Side-Chain Replacements in a Minibinder Against a Bacterial Synthase

The target is phosphoribosylaminoimidazolesuccinocarboxamide synthase from Lactobacillales.

Target sequence: MTIIPLEVVLRNVTAGSFSKRFGVEEGLDLETPIVEFYYKNDELDDPFINDEHVKFLNIANDEQIAYIKEETRRINELLKDWFAQIGLRLIDFKLEFGFDKDGKIILADEFSPDNCRLWDAEGHHMDKDVFRRDLGSLTDVYKVVLEKLQGLK

Starting binder: SEEEERLRYGVMVVLEILDNPKYDWPIIKIKVGFLIPKEEFQAIIEYARRNFSERDYRRVKEILEALQ

In silico complex, binder last:
């Protein structure tokens, strides 16, 4: 697999660099999730780029860009719905894509669940360690999550 | 015991995620990686080996090893 030098960020809620960049308060729901691209280049400190920059830099063509955005939005809907079922608000996340041996775009195996930002109902920032501690013992966490996954209340 | 109860539910969580027909491999990796501390991986794999079907054990082992 050849990694595409593109960091793909999807934002459901204003936060982090988005809020700082545009001077908007954190926590505002985005009616339509925003997909952003960053050029993965350590020397340039991964600058923000748009679709036309992506094409100019020969990172991806129009069809490939459209596929990446569509796949990112599909992933968002599945994760957003699931996190909501366990009481968490999916704020944003980032993905990386690559080309397989046949030239098809696939999600890179390097994807980490640590690339998500989550908040609880009160707006407290959650990561997997905080989430697990806040629900009490790990046994209780597993039981609660299992009940939610099975549709039990 | 408390440990056995924890590990049983841990295995069941992983299998429930694996059994959802809407989730492809990347989604499964994200969900499992968020929920299951990596310190638990080997204990959950071993508990599944001892107490679940061969098929379920192999499925649990595959996802947890992919996350290591």
């Amino acid at each position: 697999m050849t990694i595409i030098p593109l960091e793909v960020v999807l934002r459901n809620v204003t936060a982090g660099s988005f809020s700082k960049r545009f001077g908007v308060e954190e926590g505002l729901d985005l009616e339509t999730p925003i997909v952003e691209f960053y050029y993965k280049n350590d020397e340039l400190d991964d600058p923000f780029i748009n679709d036309e920059h992506v094409k100019f830099l020969n990172i991806a063509n129009d069809e490939q860009i459209a596929y990446i955005k569509e796949e990112t939005r599909r992933i968002n809907e599945l994760l957003k719905d699931w996190f909501a079922q366990i009481g968490l608000r999916l704020i944003d996340f980032k993905l990386e894509f690559g080309f397989d041996k046949d030239g098809k775009i696939i999600l890179a195996d390097e994807f980490s669940p640590d690339n998500c930002r989550l908040w609880d109902a009160e707006g407290h920032h959650m990561d997997k360690d905080v989430f697990r501690r806040d629900l009490g013992s790990l046994t209780d966490v597993y039981k609660v999550v299992l009940e939610k996954l099975q549709g039990l209340k | 015991s408390e440990e056995e109860e924890r590990l049983r539910y841990g295995v069941m969580v992983v299998l429930e995620i694996l059994d959802n027909p809407k989730y492809d491999w990347p989604i499964i990796k994200i969900k499992v990686g968020f929920l299951i501390p990596k310190e638990e991986f080997q204990a959950i794999i071993e508990y599944a080996r001892r107490n679940f079907s061969e098929r379920d054990y192999r499925r649990v082992k595959e996802i947890l090893e992919a996350l290591q």

Every structure and binding outcome here comes from prediction, with nothing measured.

The first trial, I30M, alters a residue in the binder's second helix that rests against the target's Leu79, Phe111 and Pro113. The replacement is predicted to make the binder bind better, and it becomes the current lead. Met30 keeps those partners and adds Ser112 and Cys116, probably because its longer, flexible chain reaches further into this largely nonpolar pocket.

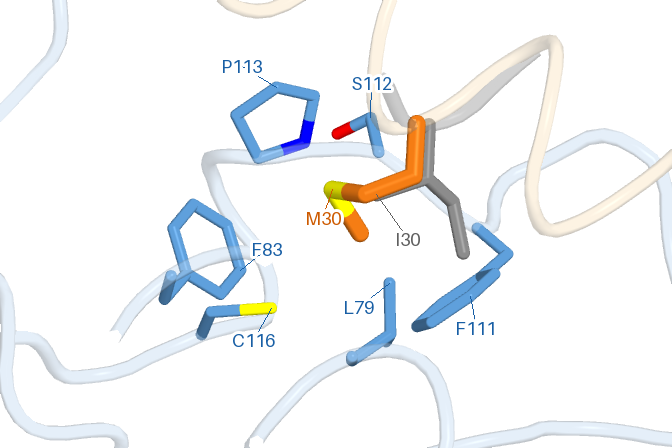
I30M beside Leu79, Phe111, Ser112, Pro113 and Cys116, with the old side chain gray, the new one orange and the target's residues blue. In every panel, a dashed line is a polar contact in that particular model; the description keeps to bonds found in a majority of the models.

Next comes E2L+F34T. Glu2 only grazes the target's Thr139, whereas Phe34 sits among Trp82, Phe83, Leu88, Leu118, Phe131 and others, with a backbone hydrogen bond to Arg132. The pair greatly hurts predicted binding. Leu2 finds no lasting partner, and Thr34 touches only Phe83 and Cys116. Emptying the aromatic pocket is the likely cause, although the replacements are not tested separately.

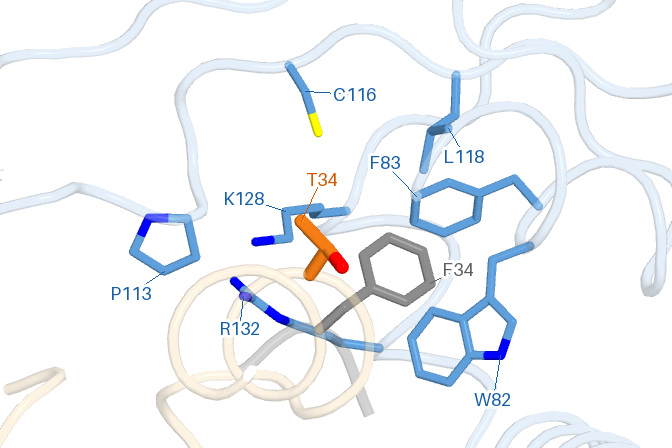
F34T with target residues including Trp82, Phe83, Cys116 and Arg132.

V13F+I27N changes Val13, which meets the target's Tyr142, Val145 and Leu146, and Ile27, which meets Ile75, Leu78 and Leu79. Carrying both, the binder is expected to attach far less firmly. No reliable bound arrangement emerges. The ring may crowd one hydrophobic patch, the amide may suit the other poorly, or both.

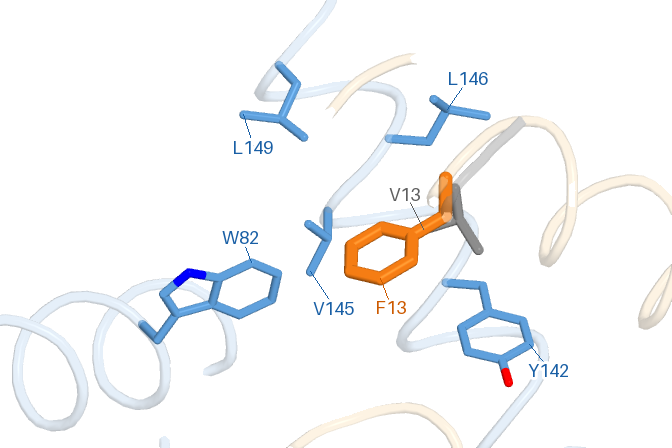
V13F near the target's Tyr142, Val145 and Leu146.

M30E puts a carboxylate where methionine contacts the target's Leu79, Phe111, Pro113 and their neighbors. Against the current lead, predicted binding is far worse. The binder can no longer be placed with confidence, plausibly because burying a charge among nonpolar groups is costly.

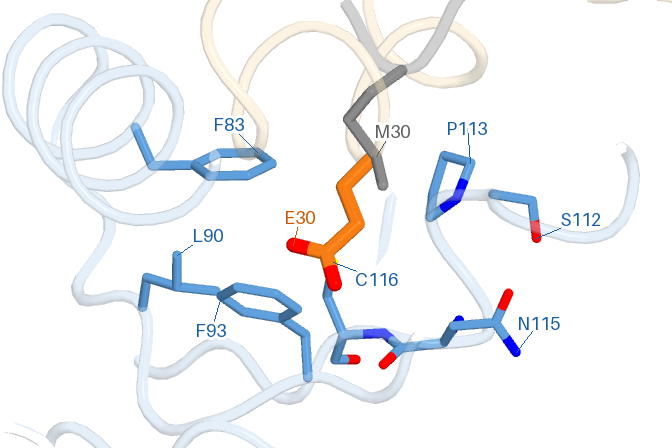
M30E, overlaid on the earlier design's pose, near the target's Phe83, Ser112, Pro113 and Cys116.

K29E reverses the charge of a lysine that just brushes the target's Asp109. The modelled binder binds about as well as before, and the replacement is not kept. Glu29 makes no persistent contact, suggesting that the lysine contributes little.

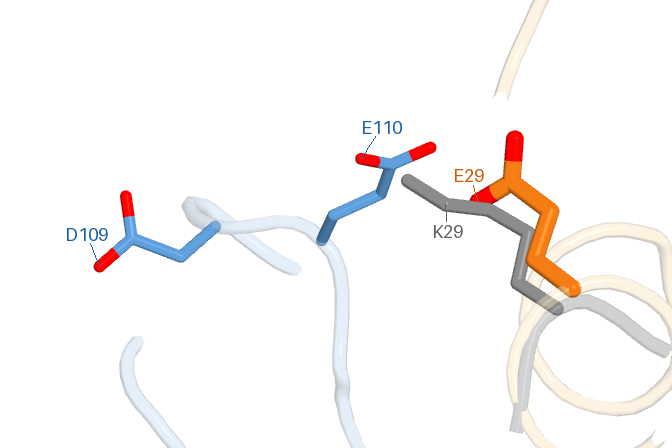
K29E near the target's Asp109 and Glu110.

G33S adds a side chain to a second-helix residue whose backbone hydrogen-bonds to the target's Arg132. This greatly helps computed binding, giving a new current lead. Ser33 retains the bond and also touches Pro113. It may fill a small gap while steadying the helix, since serine is less flexible than glycine.

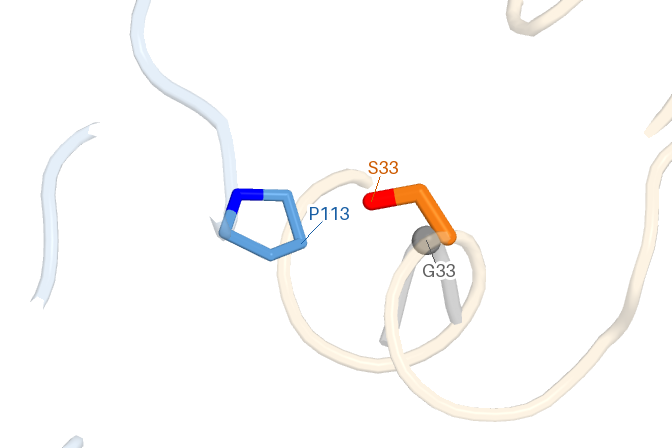
G33S beside the target's Pro113.

E65D shortens a residue in the fourth helix that has no regular contact with the target. With it, the binder should attach about as firmly, by prediction, and the current lead stays. Asp65 also lies clear of the interface and keeps the same charge.

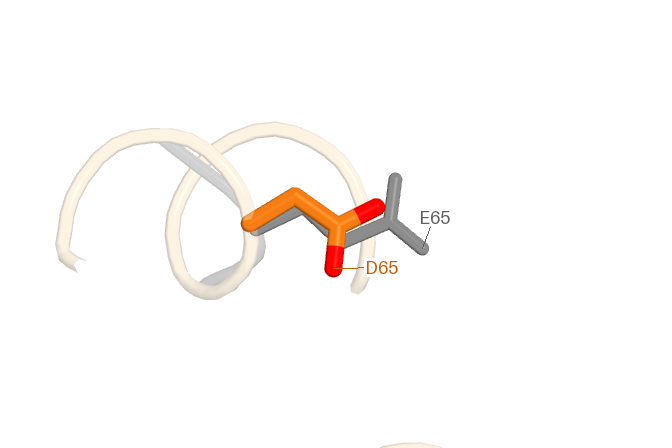
E65D, with no target residue close enough to draw.

In K31L+F41M, Lys31 lies against the target's Trp82, while Phe41, in the third helix, is away from the interface. The pair compares favorably in predicted binding and joins the current lead. Leu31 still meets Trp82, and Met41 has no stable target contact. The binder's Tyr23 now reaches Leu78 and Trp82, though its Phe34 loses Ile86 and Asp127. Leucine may suit the indole ring better than lysine, but neither replacement can be credited alone.

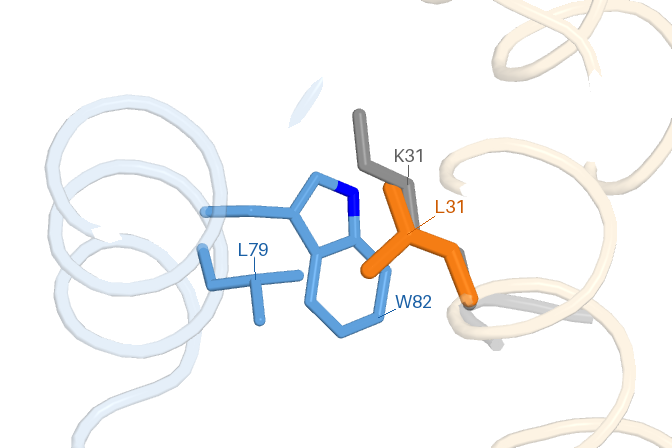
K31L beside the target's Leu79 and Trp82.

V13T introduces a hydroxyl where the first helix presses on the target's Tyr142, Val145 and Leu146. It makes the modelled binder bind worse. Thr13 keeps the latter two contacts and hydrogen-bonds to the backbone of Tyr142. That bond apparently fails to repay the cost of a polar group in a hydrophobic patch.

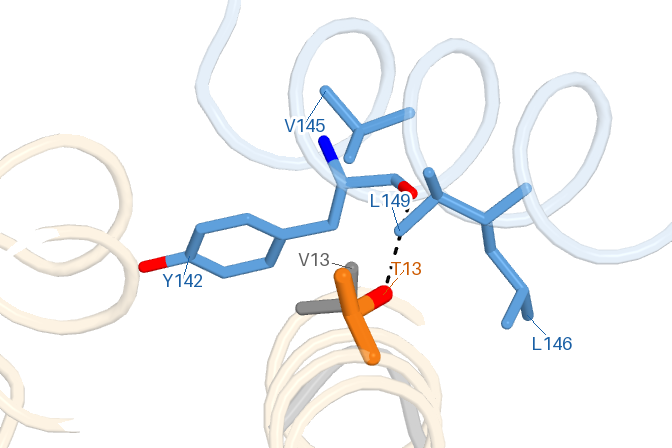
V13T among the target's Tyr142, Val145, Leu146 and Leu149.

Y9M replaces a first-helix ring lying across the target's Tyr142, Lys143 and Leu146. Predicted binding suffers greatly. Met9 keeps all three partners and adds Thr139, but the binder's Glu5 loses Thr139 and its salt bridge to Lys143, and its Glu16 loses Leu146. The broad, rigid ring may seat this helix in a way a flexible chain cannot.

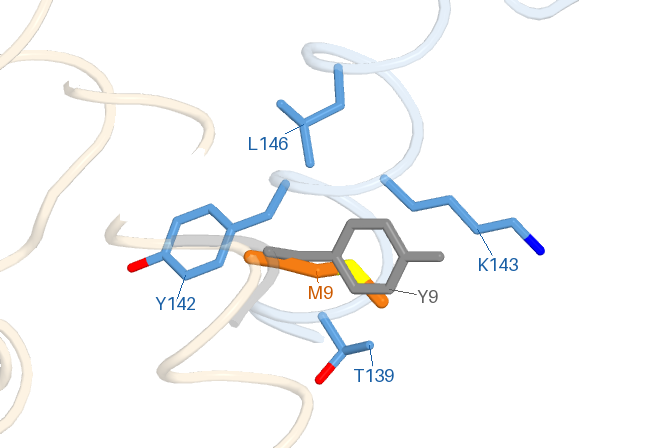
Y9M with the target's Thr139, Tyr142, Lys143 and Leu146.

L35F enlarges a residue that touches the target's Trp82 and Val145 and makes a backbone hydrogen bond to Arg132. The resulting binder is expected to attach much less firmly. Phe35 gains Ile86 and Phe131 but gives up the hydrogen bond, and the binder's Phe34 loses Trp82 and Leu88. The extra bulk seems to dislodge the end of the second helix.

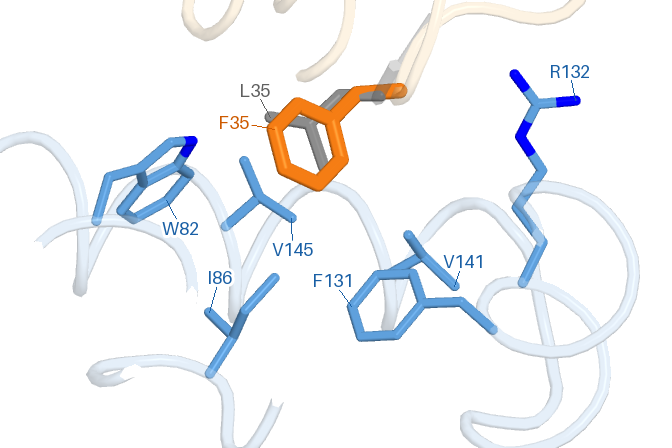
L35F among the target's Trp82, Ile86, Phe131, Arg132 and Val145.

M30F places a ring where methionine now meets the target's Phe111, Ser112, Pro113 and Cys116. Computed binding is roughly equivalent, so methionine stays. Phe30 adds Leu79 and Phe83, while the binder's Ser33 loses Pro113 and its Tyr9 loses Tyr142. The pocket appears to accept either large hydrophobic residue, with gains and losses perhaps cancelling.

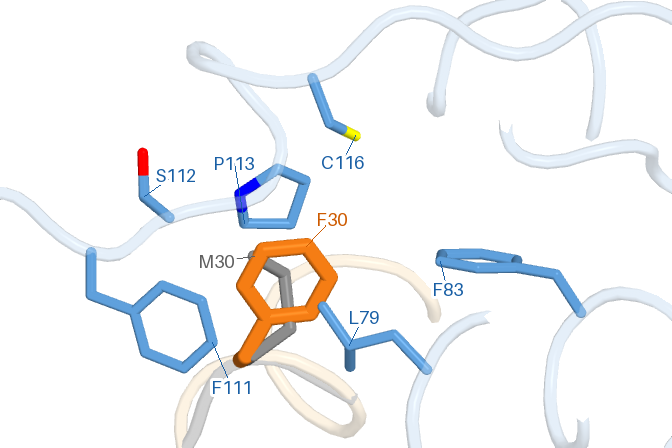
M30F among the target's Leu79, Phe83, Phe111, Pro113 and Cys116.

L35W returns to the leucine beside the target's Trp82, Val145 and Arg132. It is predicted to make the binder bind far worse. Trp35 additionally reaches Ile86, Phe131 and Val141, yet the backbone bond to Arg132 again disappears. As with phenylalanine, a wider set of contacts seems to come at the expense of fit.

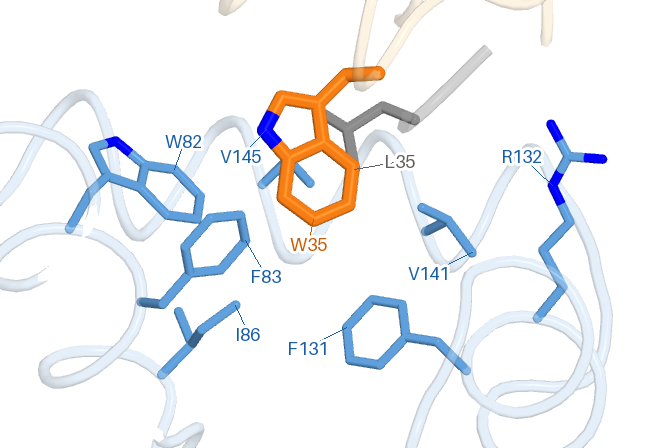
L35W among the target's Trp82, Ile86, Phe131, Arg132, Val141 and Val145.

I17W alters a first-helix residue in faint contact with the target's Trp82 and Leu149. This hurts modelled binding. Trp17 settles against both and against Val145, but the binder's Tyr23 and Phe34 lose Trp82. The indole may be disturbing packing that is worth more than its own.

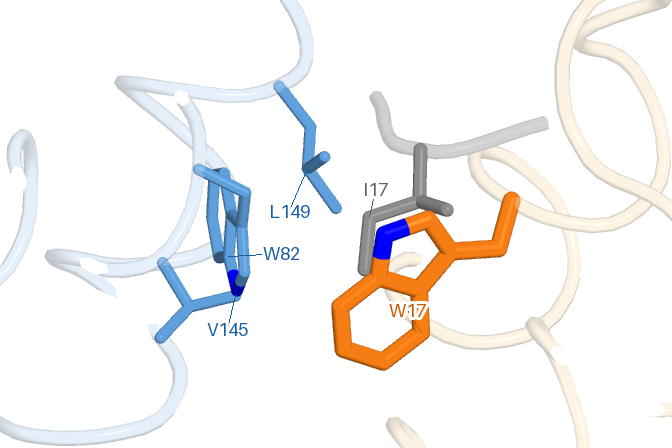
I17W beside the target's Trp82, Val145 and Leu149.

P37T changes a loop residue resting on the target's Arg132 and Leu138. The binder is expected to attach with similar firmness, and proline is retained. Thr37 touches only Arg132, the binder's Ser33 loses its hydrogen bond, and its Glu5 loses its salt bridge, while its Ile44 gains Tyr142. These contacts do not readily explain the even result.

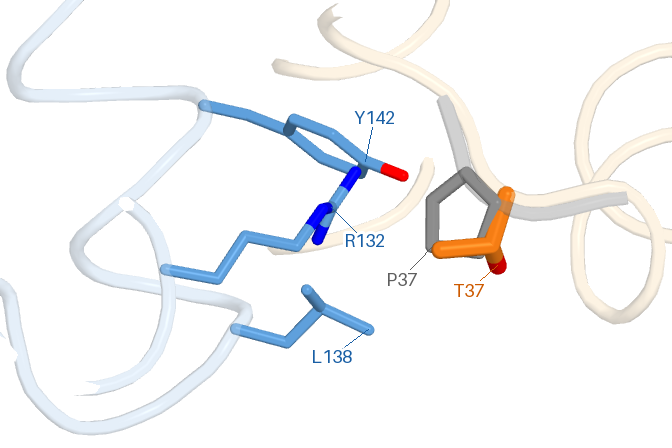
P37T near the target's Arg132, Leu138 and Tyr142.

In M12W+I36Q, Met12 touches the target's Leu146, and the loop residue Ile36 touches Tyr142. Relative to the current lead, predicted binding is much worse. Trp12 reaches nothing new, while Gln36 hydrogen-bonds to Tyr142 and the binder's Glu40 stops doing so. Glutamine may be competing with Glu40, but the tryptophan could also be responsible.

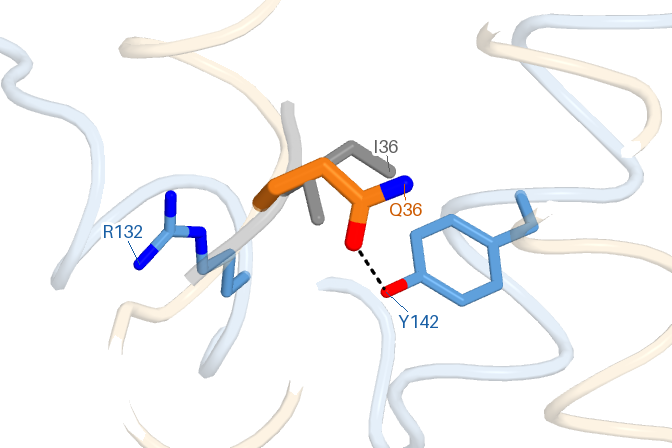
I36Q near the target's Arg132 and Tyr142.

G10Y puts a ring on a first-helix glycine that scarcely contacts the target's Tyr142. It makes the computed binder bind far worse. Tyr10 hydrogen-bonds to the backbone of Arg132, but the binder's Arg6 loses Thr139 and Tyr142, and its Glu5 loses the Lys143 salt bridge. The ring probably pushes the start of the helix off the target.

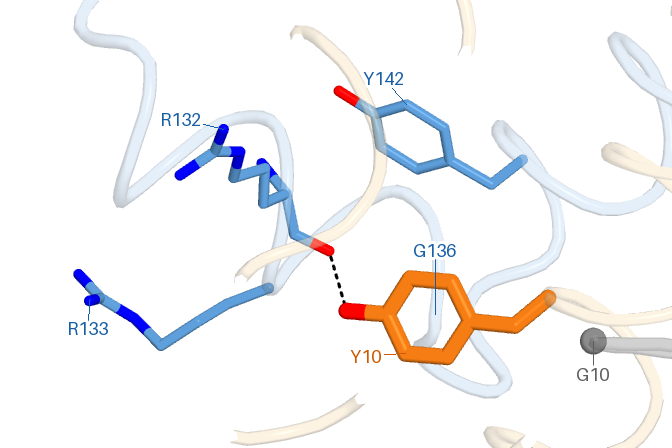
G10Y near the target's Arg132, Arg133, Gly136 and Tyr142.

The best design carries I30M+G33S+K31L+F41M. It has a confidently modelled interface and is predicted to bind far better than the starting binder.

Final binder: SEEEERLRYGVMVVLEILDNPKYDWPIIKMLVSFLIPKEEMQAIIEYARRNFSERDYRRVKEILEALQ

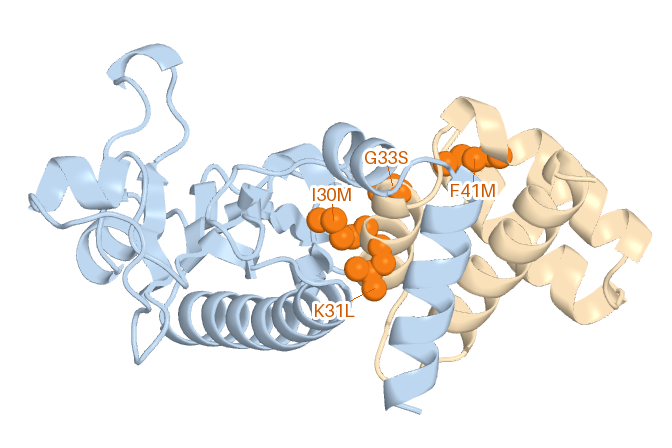
The final complex, with the target pale blue, the binder pale orange and the side chains that differ from the start shown as orange spheres.

The predictions favor a binder whose second helix fills the target's hydrophobic surface around Trp82, Phe111, Pro113 and Phe131. On the binder, this means methionine or phenylalanine at position 30, serine over glycine at 33, and leucine at 35. Phe34 appears central and Leu31 suitable, though each is tested only alongside another replacement. The backbones of residues 33 to 35 hydrogen-bond to the target's Arg132.

Along the target's helix bearing Tyr142 and Leu146, the predictions favor the binder's aromatic Tyr9, tiny Gly10 and compact, nonpolar Val13. Binder positions 29, 37 and 65 tolerate the replacements tried. The changes to avoid are a negative charge at 30, a hydroxyl at 13, methionine in place of the ring at 9, and large rings at 10, 17 or 35, even where they create new contacts.